The target is a VRR-NUC endonuclease domain-containing protein from an unclassified Caudoviricetes virus.

Target sequence: MATTPEGKVKAEVKKVLAQFGEHIDGFWPVPSGLGESHLDYVGCVDTPQGGRFFAIETKAPGKKPTPRQALRIENVKKAGGVVFVIDGTPKTDTVGQLFSWLKVVTSGGNS

Starting minibinder: QYEYPYGGARSYKVGEVEIVVKPVDEGETKYANIFVSSKSLTLTKEEIFEKYKDDIEKLMRKNGVKEANVTVLTPFGPESFDLKLN

Co-folded model of the target and the binder:
């Protein structure tokens, strides 16, 4: 029931994640309202080199992470995780970046 | 195999990399997203630019595009640069 612009982006992300479902375990955390910012999706993808943590923040087209979200993103990266900010803008194709990364890391570069 | 979200992508093996060209319909101006990876996942965007720029431009011409965002896929996420034909 994704009728908002961001909800439409989430639907596209879910379609990408479904294509890799046999390699991924993850979830969409429920906002708690406790003031701590968290990313929209967290998961682990099984790769030939081991499991890899990744997170996804979805935005309406043209929107950027808040300063608190940006700090969270940097902390995840410092811990060795991979973060995608996805807004559905065709020219930047951030949905395609997610797709292509998952394809590569789940195949170990084989194709 | 996998289905790209927007369809229409074409894959090419060039030297040690795979180059995927995904045209984006933008009215009269042809644009593409291009994704580059290697089996090792170790090449940086700088190395790809230095080693494969001419090959990427050739594939852009083959696919009828004049501008592209080239994304190098690394284990730590994507790294991108823009490329425009003369």
């Amino acid at each position: 029931m994704a009728t908002t612009p961001e909800g439409k982006v989430k639907a596209e992300v879910k379609k990408v994640l479904a294509q890799f479902g046999e390699h991924i375990d993850g979830f969409w955390p429920v906002p708690s309202g406790l003031g701590e910012s968290h990313l929209d999706y967290v998961g682990c993808v099984d790769t030939p080199q081991g499991g890899r943590f990744f997170a996804i923040e979805t935005k309406a087209p043209g929107k950027k992470p808040t300063p608190r979200q940006a700090l969270r993103i940097e902390n995840v990266k410092k811990a060795g995780g991979v973060v995608f900010v996805i807004d559905g803008t065709p020219k930047t194709d951030t949905v395609g970046q997610l797709f292509s990364w998952l394809k590569v890391v789940t195949s170990g570069g084989n194709s | 195999q996998y289905e790209y979200p927007y369809g229409g992508a074409r894959s090419y093996k060039v030297g040690e990399v795979e180059i995927v060209v995904k045209p984006v319909d933008e009215g009269e101006t042809k644009y593409a997203n291009i994704f580059v990876s290697s089996k090792s996942l170790t090449l940086t965007k700088e190395e790809i630019f230095e080693k494969y720029k001419d090959d990427i431009e050739k594939l852009m011409r083959k696919n009828g595009v004049k501008e592209a965002n080239v994304t190098v896929l690394t284990p730590f996420g994507p790294e991108s640069f823009d490329l425009k034909l003369n």

All the structures and binding outcomes here are computer predictions, not measurements.

The first step was E26R, which I'd call neutral for predicted binding. On the binder's second strand, E26 had rested against target K91, whereas the arginine found no lasting partner. Binder L41 meanwhile picked up target V105. Reversing a charge beside a lysine might have been costly, so the glutamate was probably contributing little. The starting design stayed the best design so far.

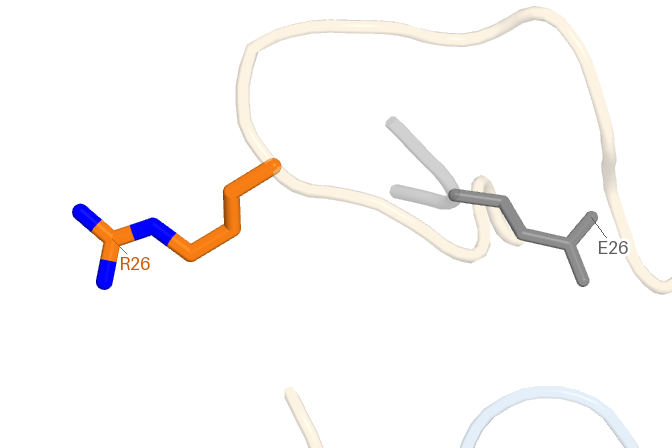
E26R, with the old binder laid onto the new pose and no target residue near enough to draw; close-ups show the old side chain in gray, the new one in orange and target residues in blue. These views use one predicted model apiece and draw its polar contacts as dashes; the text follows the consensus of the predictions, so the two can differ.

E3L left predicted affinity about level and was not kept. This residue, in the binder's N-terminal loop, hydrogen-bonded to target Q19 through its backbone. Leucine made the same bond, which helps explain why trading an acid for a hydrocarbon mattered so little.

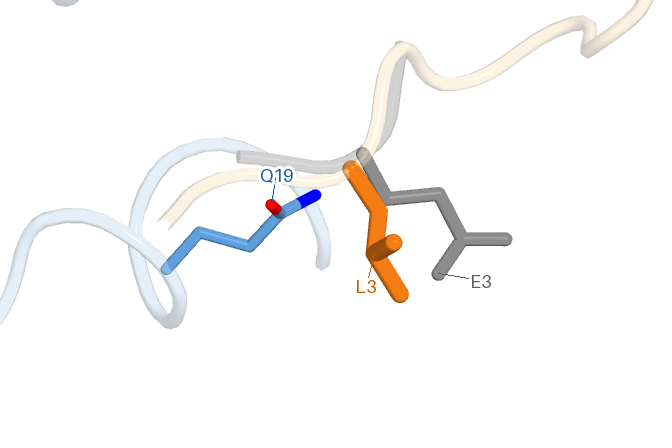
Binder mutation E3L with target Q19.

The Y4H variant's predicted affinity was maintained, so the starting design stood. Histidine leaned on target F99 as the tyrosine had, but contacts shifted along the loop. Binder Y6 gained F99, binder Y2 lost target F20 and F99, and binder E3 lost its bond to target Q19. The loop apparently had more than one acceptable way to lie against this aromatic patch.

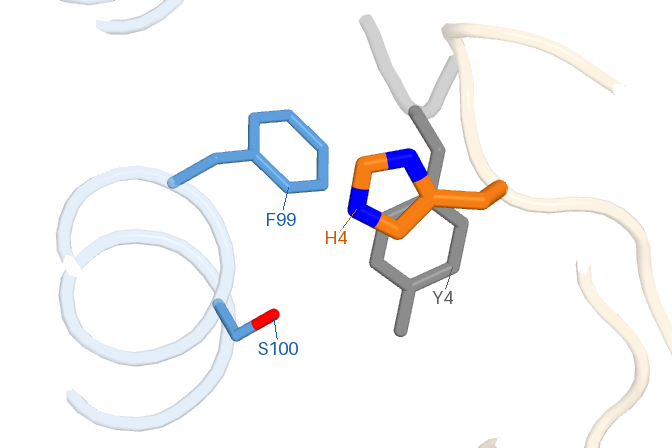
Binder mutation Y4H with target F99 and S100, the old binder laid onto the new pose.

L41N was predicted to perform on par with the best design so far and was set aside. Both leucine and asparagine at this loop position touched V104, on a target helix. A polar amide served about as well as a hydrophobic group, suggesting that the contact did not depend on burying the leucine.

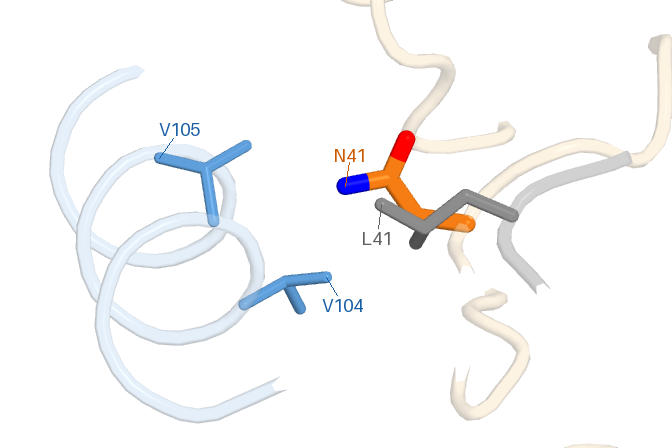
Binder mutation L41N with target V104 and V105.

I'd call F76A neutral for modelled binding, and it was not carried forward. The phenylalanine, in the loop after the binder's fourth strand, only grazed target R52 and V82, and alanine still grazed V82. With so little of the ring engaged in this design, there was presumably little to lose.

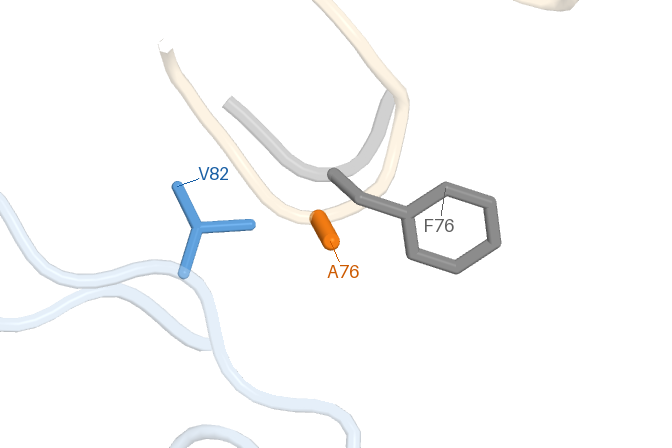
Binder mutation F76A with target V82.

Y31D came out at parity in predicted affinity, leaving the starting design in place. On the binder's third strand, the tyrosine had lain against target K91 and hydrogen-bonded to its backbone. Aspartate formed a salt bridge with that lysine instead. Elsewhere, binder V24 and L41 gained target P90 and V105, respectively, while binder P5 lost target V95. It looked like a roughly even trade.

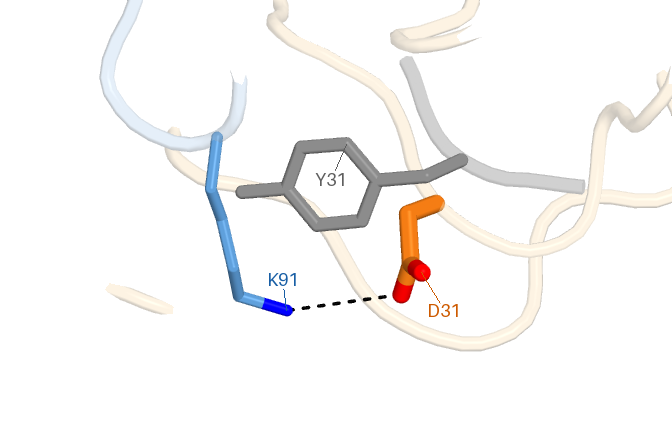
Binder mutation Y31D with target K91.

The K22Q variant's predicted affinity decreased, and the mutation was dropped. K22, on the binder's second strand, had formed a salt bridge with D93 in a target loop. The glutamine variant could not be placed reliably on the target, so I can't describe its contacts. Glutamine is long and polar but uncharged, which points to the lost charge pairing as the likely cause.

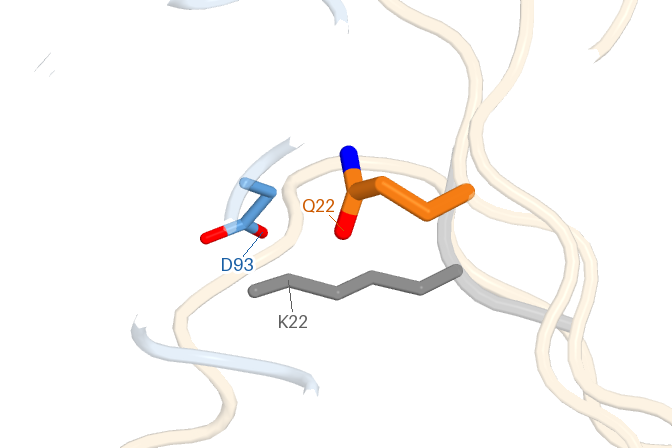
Binder mutation K22Q with target D93.

N69F was predicted to outperform the starting design and became the best design so far. The asparagine on the binder's fourth strand had only brushed target Q97, while phenylalanine settled against T92 in the target loop. Binder S80 also gained a hydrogen bond to target Q97, and binder V24 and L41 met target P90 and V105. Those last contacts had appeared in neutral steps too, so I suspect the benefit came more from the ring covering T92, perhaps helped by the new hydrogen bond.

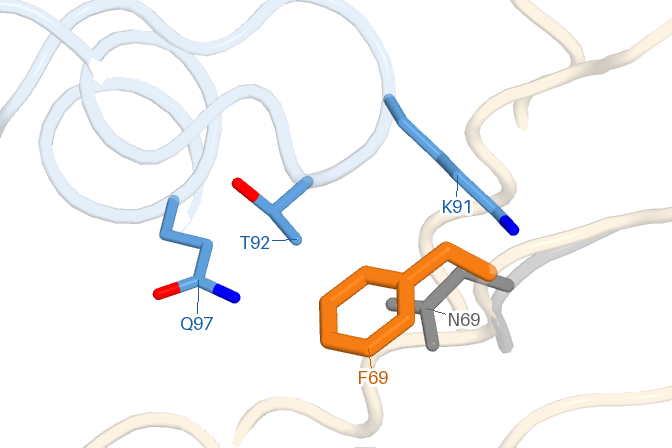
Binder mutation N69F with target K91, T92 and Q97.

I'd call Y6L, made on the N69F design, neutral for predicted binding, and it was not kept. In that design the tyrosine, in the binder's N-terminal loop, lay against target E12 and V95. Leucine gave up both and just skimmed target D93. The tyrosine's partners had already varied between models, consistent with a loosely held side chain.

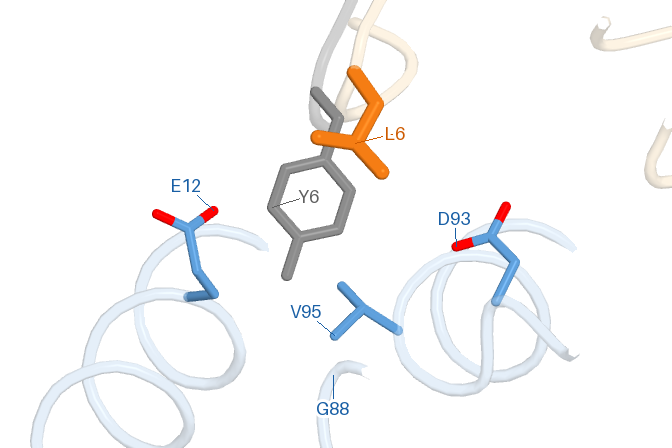
Binder mutation Y6L with target E12, G88, D93 and V95.

F35R brought a loss of predicted affinity and was discarded. From the binder's third strand, F35 had covered target D93 and the helix residues G96, Q97 and S100. Arginine still touched G96 and Q97, and it formed a salt bridge to D93 and a hydrogen bond to S100. Binder N33 gained a bond to the backbone of target T92, though binder S80 lost target Q97 and binder L41 lost target V105.

On paper those new polar bonds looked attractive. My reading is that a flat ring suits the shallow surface a glycine leaves on a helix, and that the bonds did not repay the cost of confining a flexible, charged side chain there.

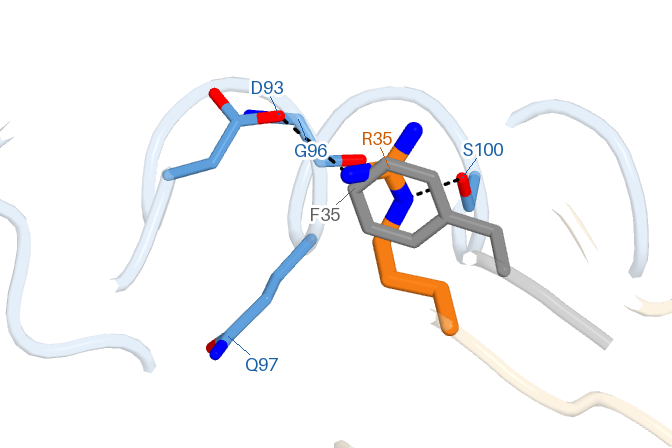
Binder mutation F35R with target D93, G96, Q97 and S100.

The S37F variant's predicted affinity fell, so N69F alone remained the best design so far. Serine, further along the third strand, had touched target V104, and phenylalanine reached both V104 and S100. The surrounding contacts rearranged. Binder L41 moved from target V104 to Q49, binder P75 gained a backbone bond to target W101, and binder F76 met target R52. However, binder P5 lost target F99, and binder N33 stopped resting against target D93. The bulky ring may have wedged the binder into a less favorable position.

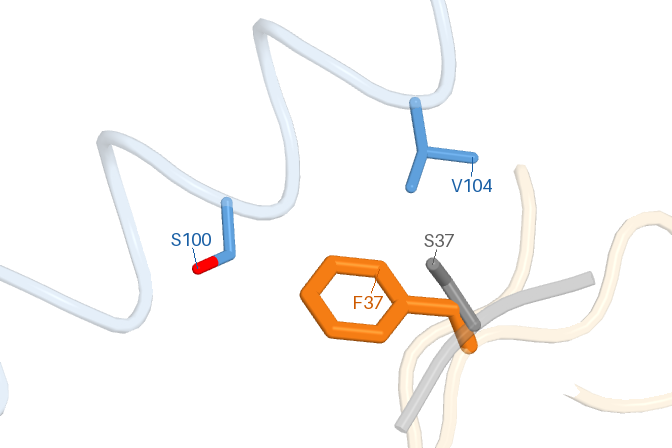
Binder mutation S37F with target S100 and V104.

E3D was expected to bind about as well as the best design so far and was not adopted. The shorter acid kept the backbone hydrogen bond to target Q19, while binder V24 slipped off target P90. Together with E3L, this suggested that neither charge nor length mattered much at this position.

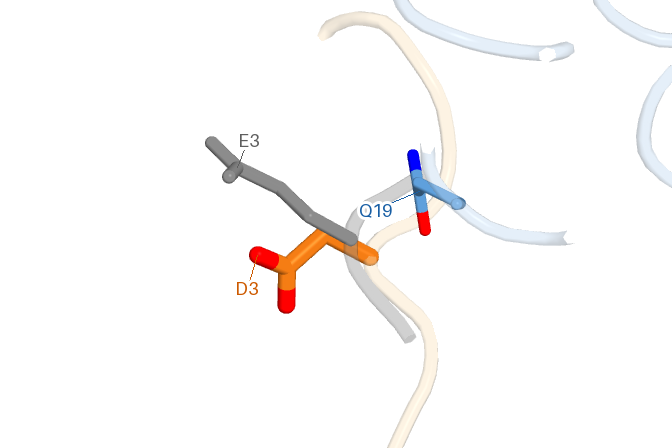
Binder mutation E3D with target Q19.

I'd call N33D a heavy loser for predicted binding, and it was rejected. On the binder's third strand, N33 had hydrogen-bonded to the backbone of target K91 while sitting against target D93. The variant gave no trustworthy bound structure, so the explanation has to come from chemistry. Aspartate has nearly the same shape, but it lacks the amide NH2 that can donate to a backbone carbonyl, and it would put a negative charge beside D93. Either could account for the large drop.

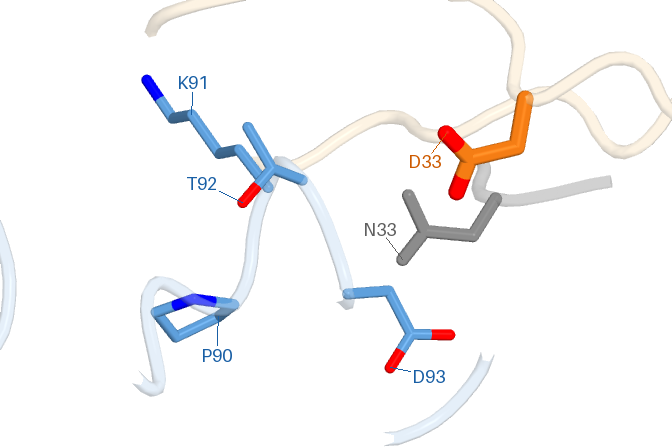
Binder mutation N33D with target P90, K91, T92 and D93.

V24W gave a gain in predicted affinity, making V24W+N69F the best design so far. Valine on the binder's second strand had reached only target P90, and that contact had come and gone between variants. Tryptophan spanned both P90 and K91. A broad indole is a good partner for a proline ring and the hydrocarbon part of a lysine, which plausibly outweighed binder Y31 no longer lying against K91 and binder L41 leaving target V105.

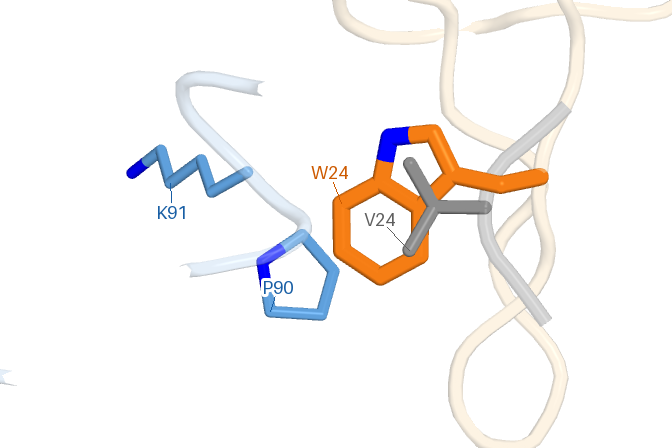
Binder mutation V24W with target P90 and K91.

The K22H variant's computed affinity decreased, and the lysine stayed. Histidine lost the salt bridge to target D93 and held no consistent contact in its place, and binder E3 also lost its backbone bond to target Q19. Histidine is shorter than lysine and mostly uncharged at neutral pH. As with glutamine, the result suggested that this position needed a positive charge within reach of D93.

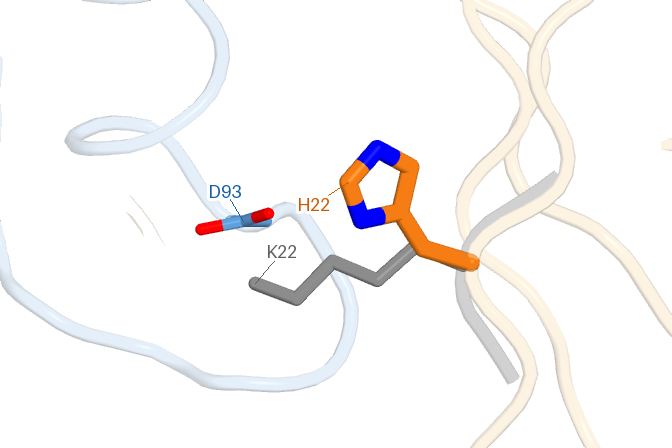
Binder mutation K22H with target D93.

K39H was predicted to perform better than the best design so far and was kept, giving V24W+K39H+N69F. In the loop after the binder's third strand, lysine had touched N110, near the end of the target chain. Histidine instead lay against target V104 and hydrogen-bonded to its backbone, probably a firmer hold than a chain end offers.

The change also spread. Binder E18 gained a salt bridge with target K103, binder P75 gained a backbone bond to target W101, and binder L41 moved from target V104 to Q49. Binder S37 lost V104, and binder P78 lost target Q97. The improvement may therefore have reflected this wider resettling as well as the histidine's own bond.

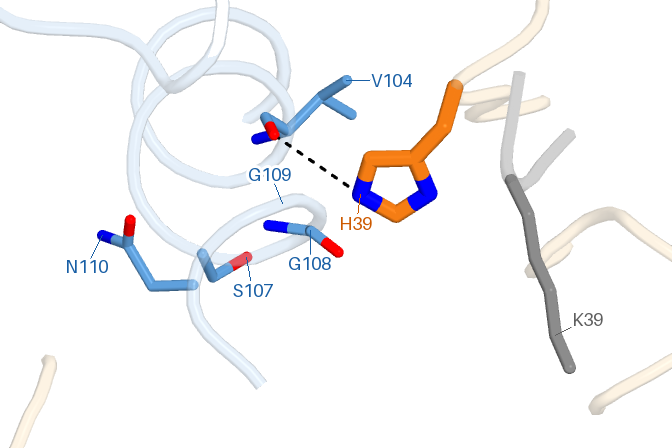
Binder mutation K39H with target V104, S107, G108, G109 and N110.

I'd call L73V neutral for predicted binding, so the leucine was retained. From the binder's fourth strand it had contacted target Q97, S100 and W101. Valine kept S100 and W101 and exchanged Q97 for V104, while binder P75 lost its backbone bond to target R52. This face of the helix seemed to accept either aliphatic side chain.

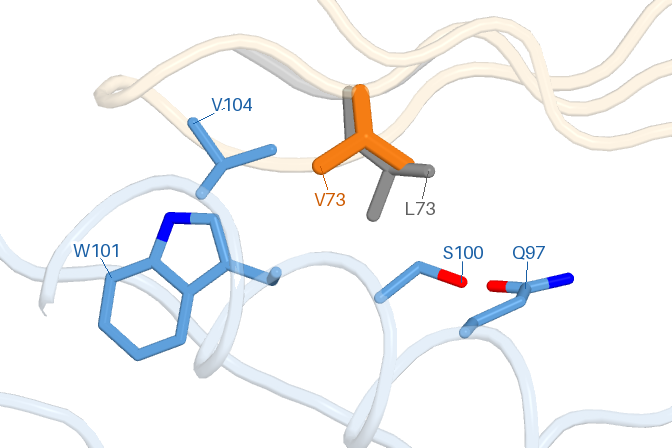
Binder mutation L73V with target Q97, S100, W101 and V104.

F76K caused a large loss of predicted affinity and was not kept. In the best design so far, this loop phenylalanine rested against target R52, but lysine made only glancing contact with target V82. Binder N33 lost a hydrogen bond to the backbone of target P90, binder P75 lost its bond to target W101, and binder L41 left target Q49. Restored contacts from binder S37 and L41 to target V104, and from binder P78 to target Q97, evidently did not compensate.

Since alanine had been tolerated here, I suspect the positive charge near R52. That test used the starting design, however, where the ring was hardly engaged, so losing the ring may also have mattered this time.

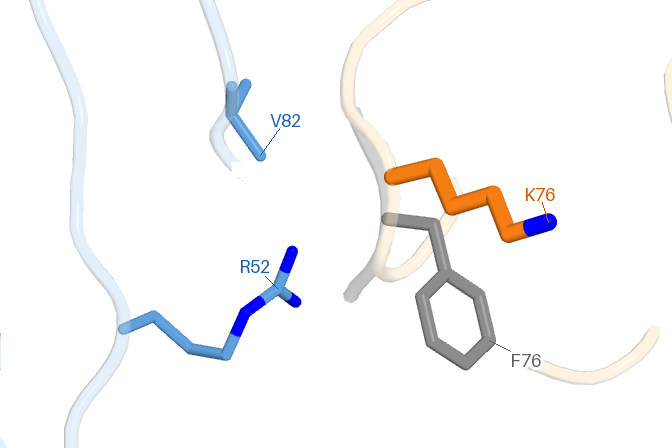
Binder mutation F76K with target R52 and V82.

The best design overall was V24W+K39H+N69F, predicted to bind far better than the start, with a confidently modelled interface.

Final sequence: QYEYPYGGARSYKVGEVEIVVKPWDEGETKYANIFVSSHSLTLTKEEIFEKYKDDIEKLMRKNGVKEAFVTVLTPFGPESFDLKLN

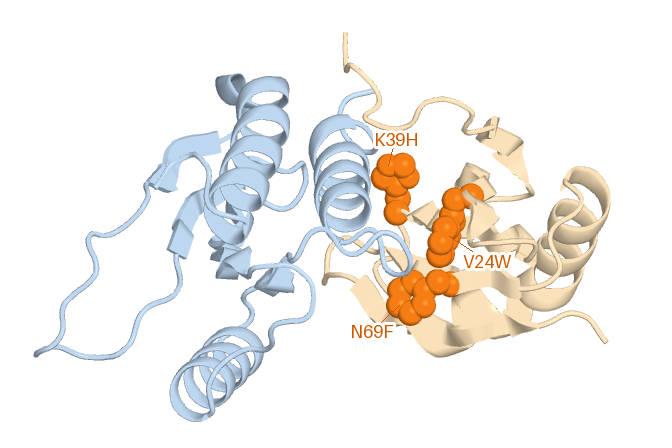
The whole final complex, with the target in pale blue, the binder in pale orange and the side chains that differ from the start as orange spheres.

Taken together, the predictions favor a binder that grips the target's P90 to D93 loop and the helix after it. At the loop, they favor a lysine at binder position 22 to pair with target D93, an asparagine at 33 to bond to the backbone, and large aromatics at 24 and 69 to cover target P90, K91 and T92. Along the helix, they favor phenylalanine at binder position 35 over target G96, an aliphatic residue at 73 against target W101, and histidine at 39 to bond to the backbone of target V104. Binder positions 3, 4, 6, 26, 31 and 41 tolerated the substitutions tried, though none brought a gain.

The changes to avoid, by these predictions, are removing the charge at binder position 22, arginine at 35, a bulky ring at 37 and, above all, an acid at 33 beside target D93 or a lysine at 76 near target R52.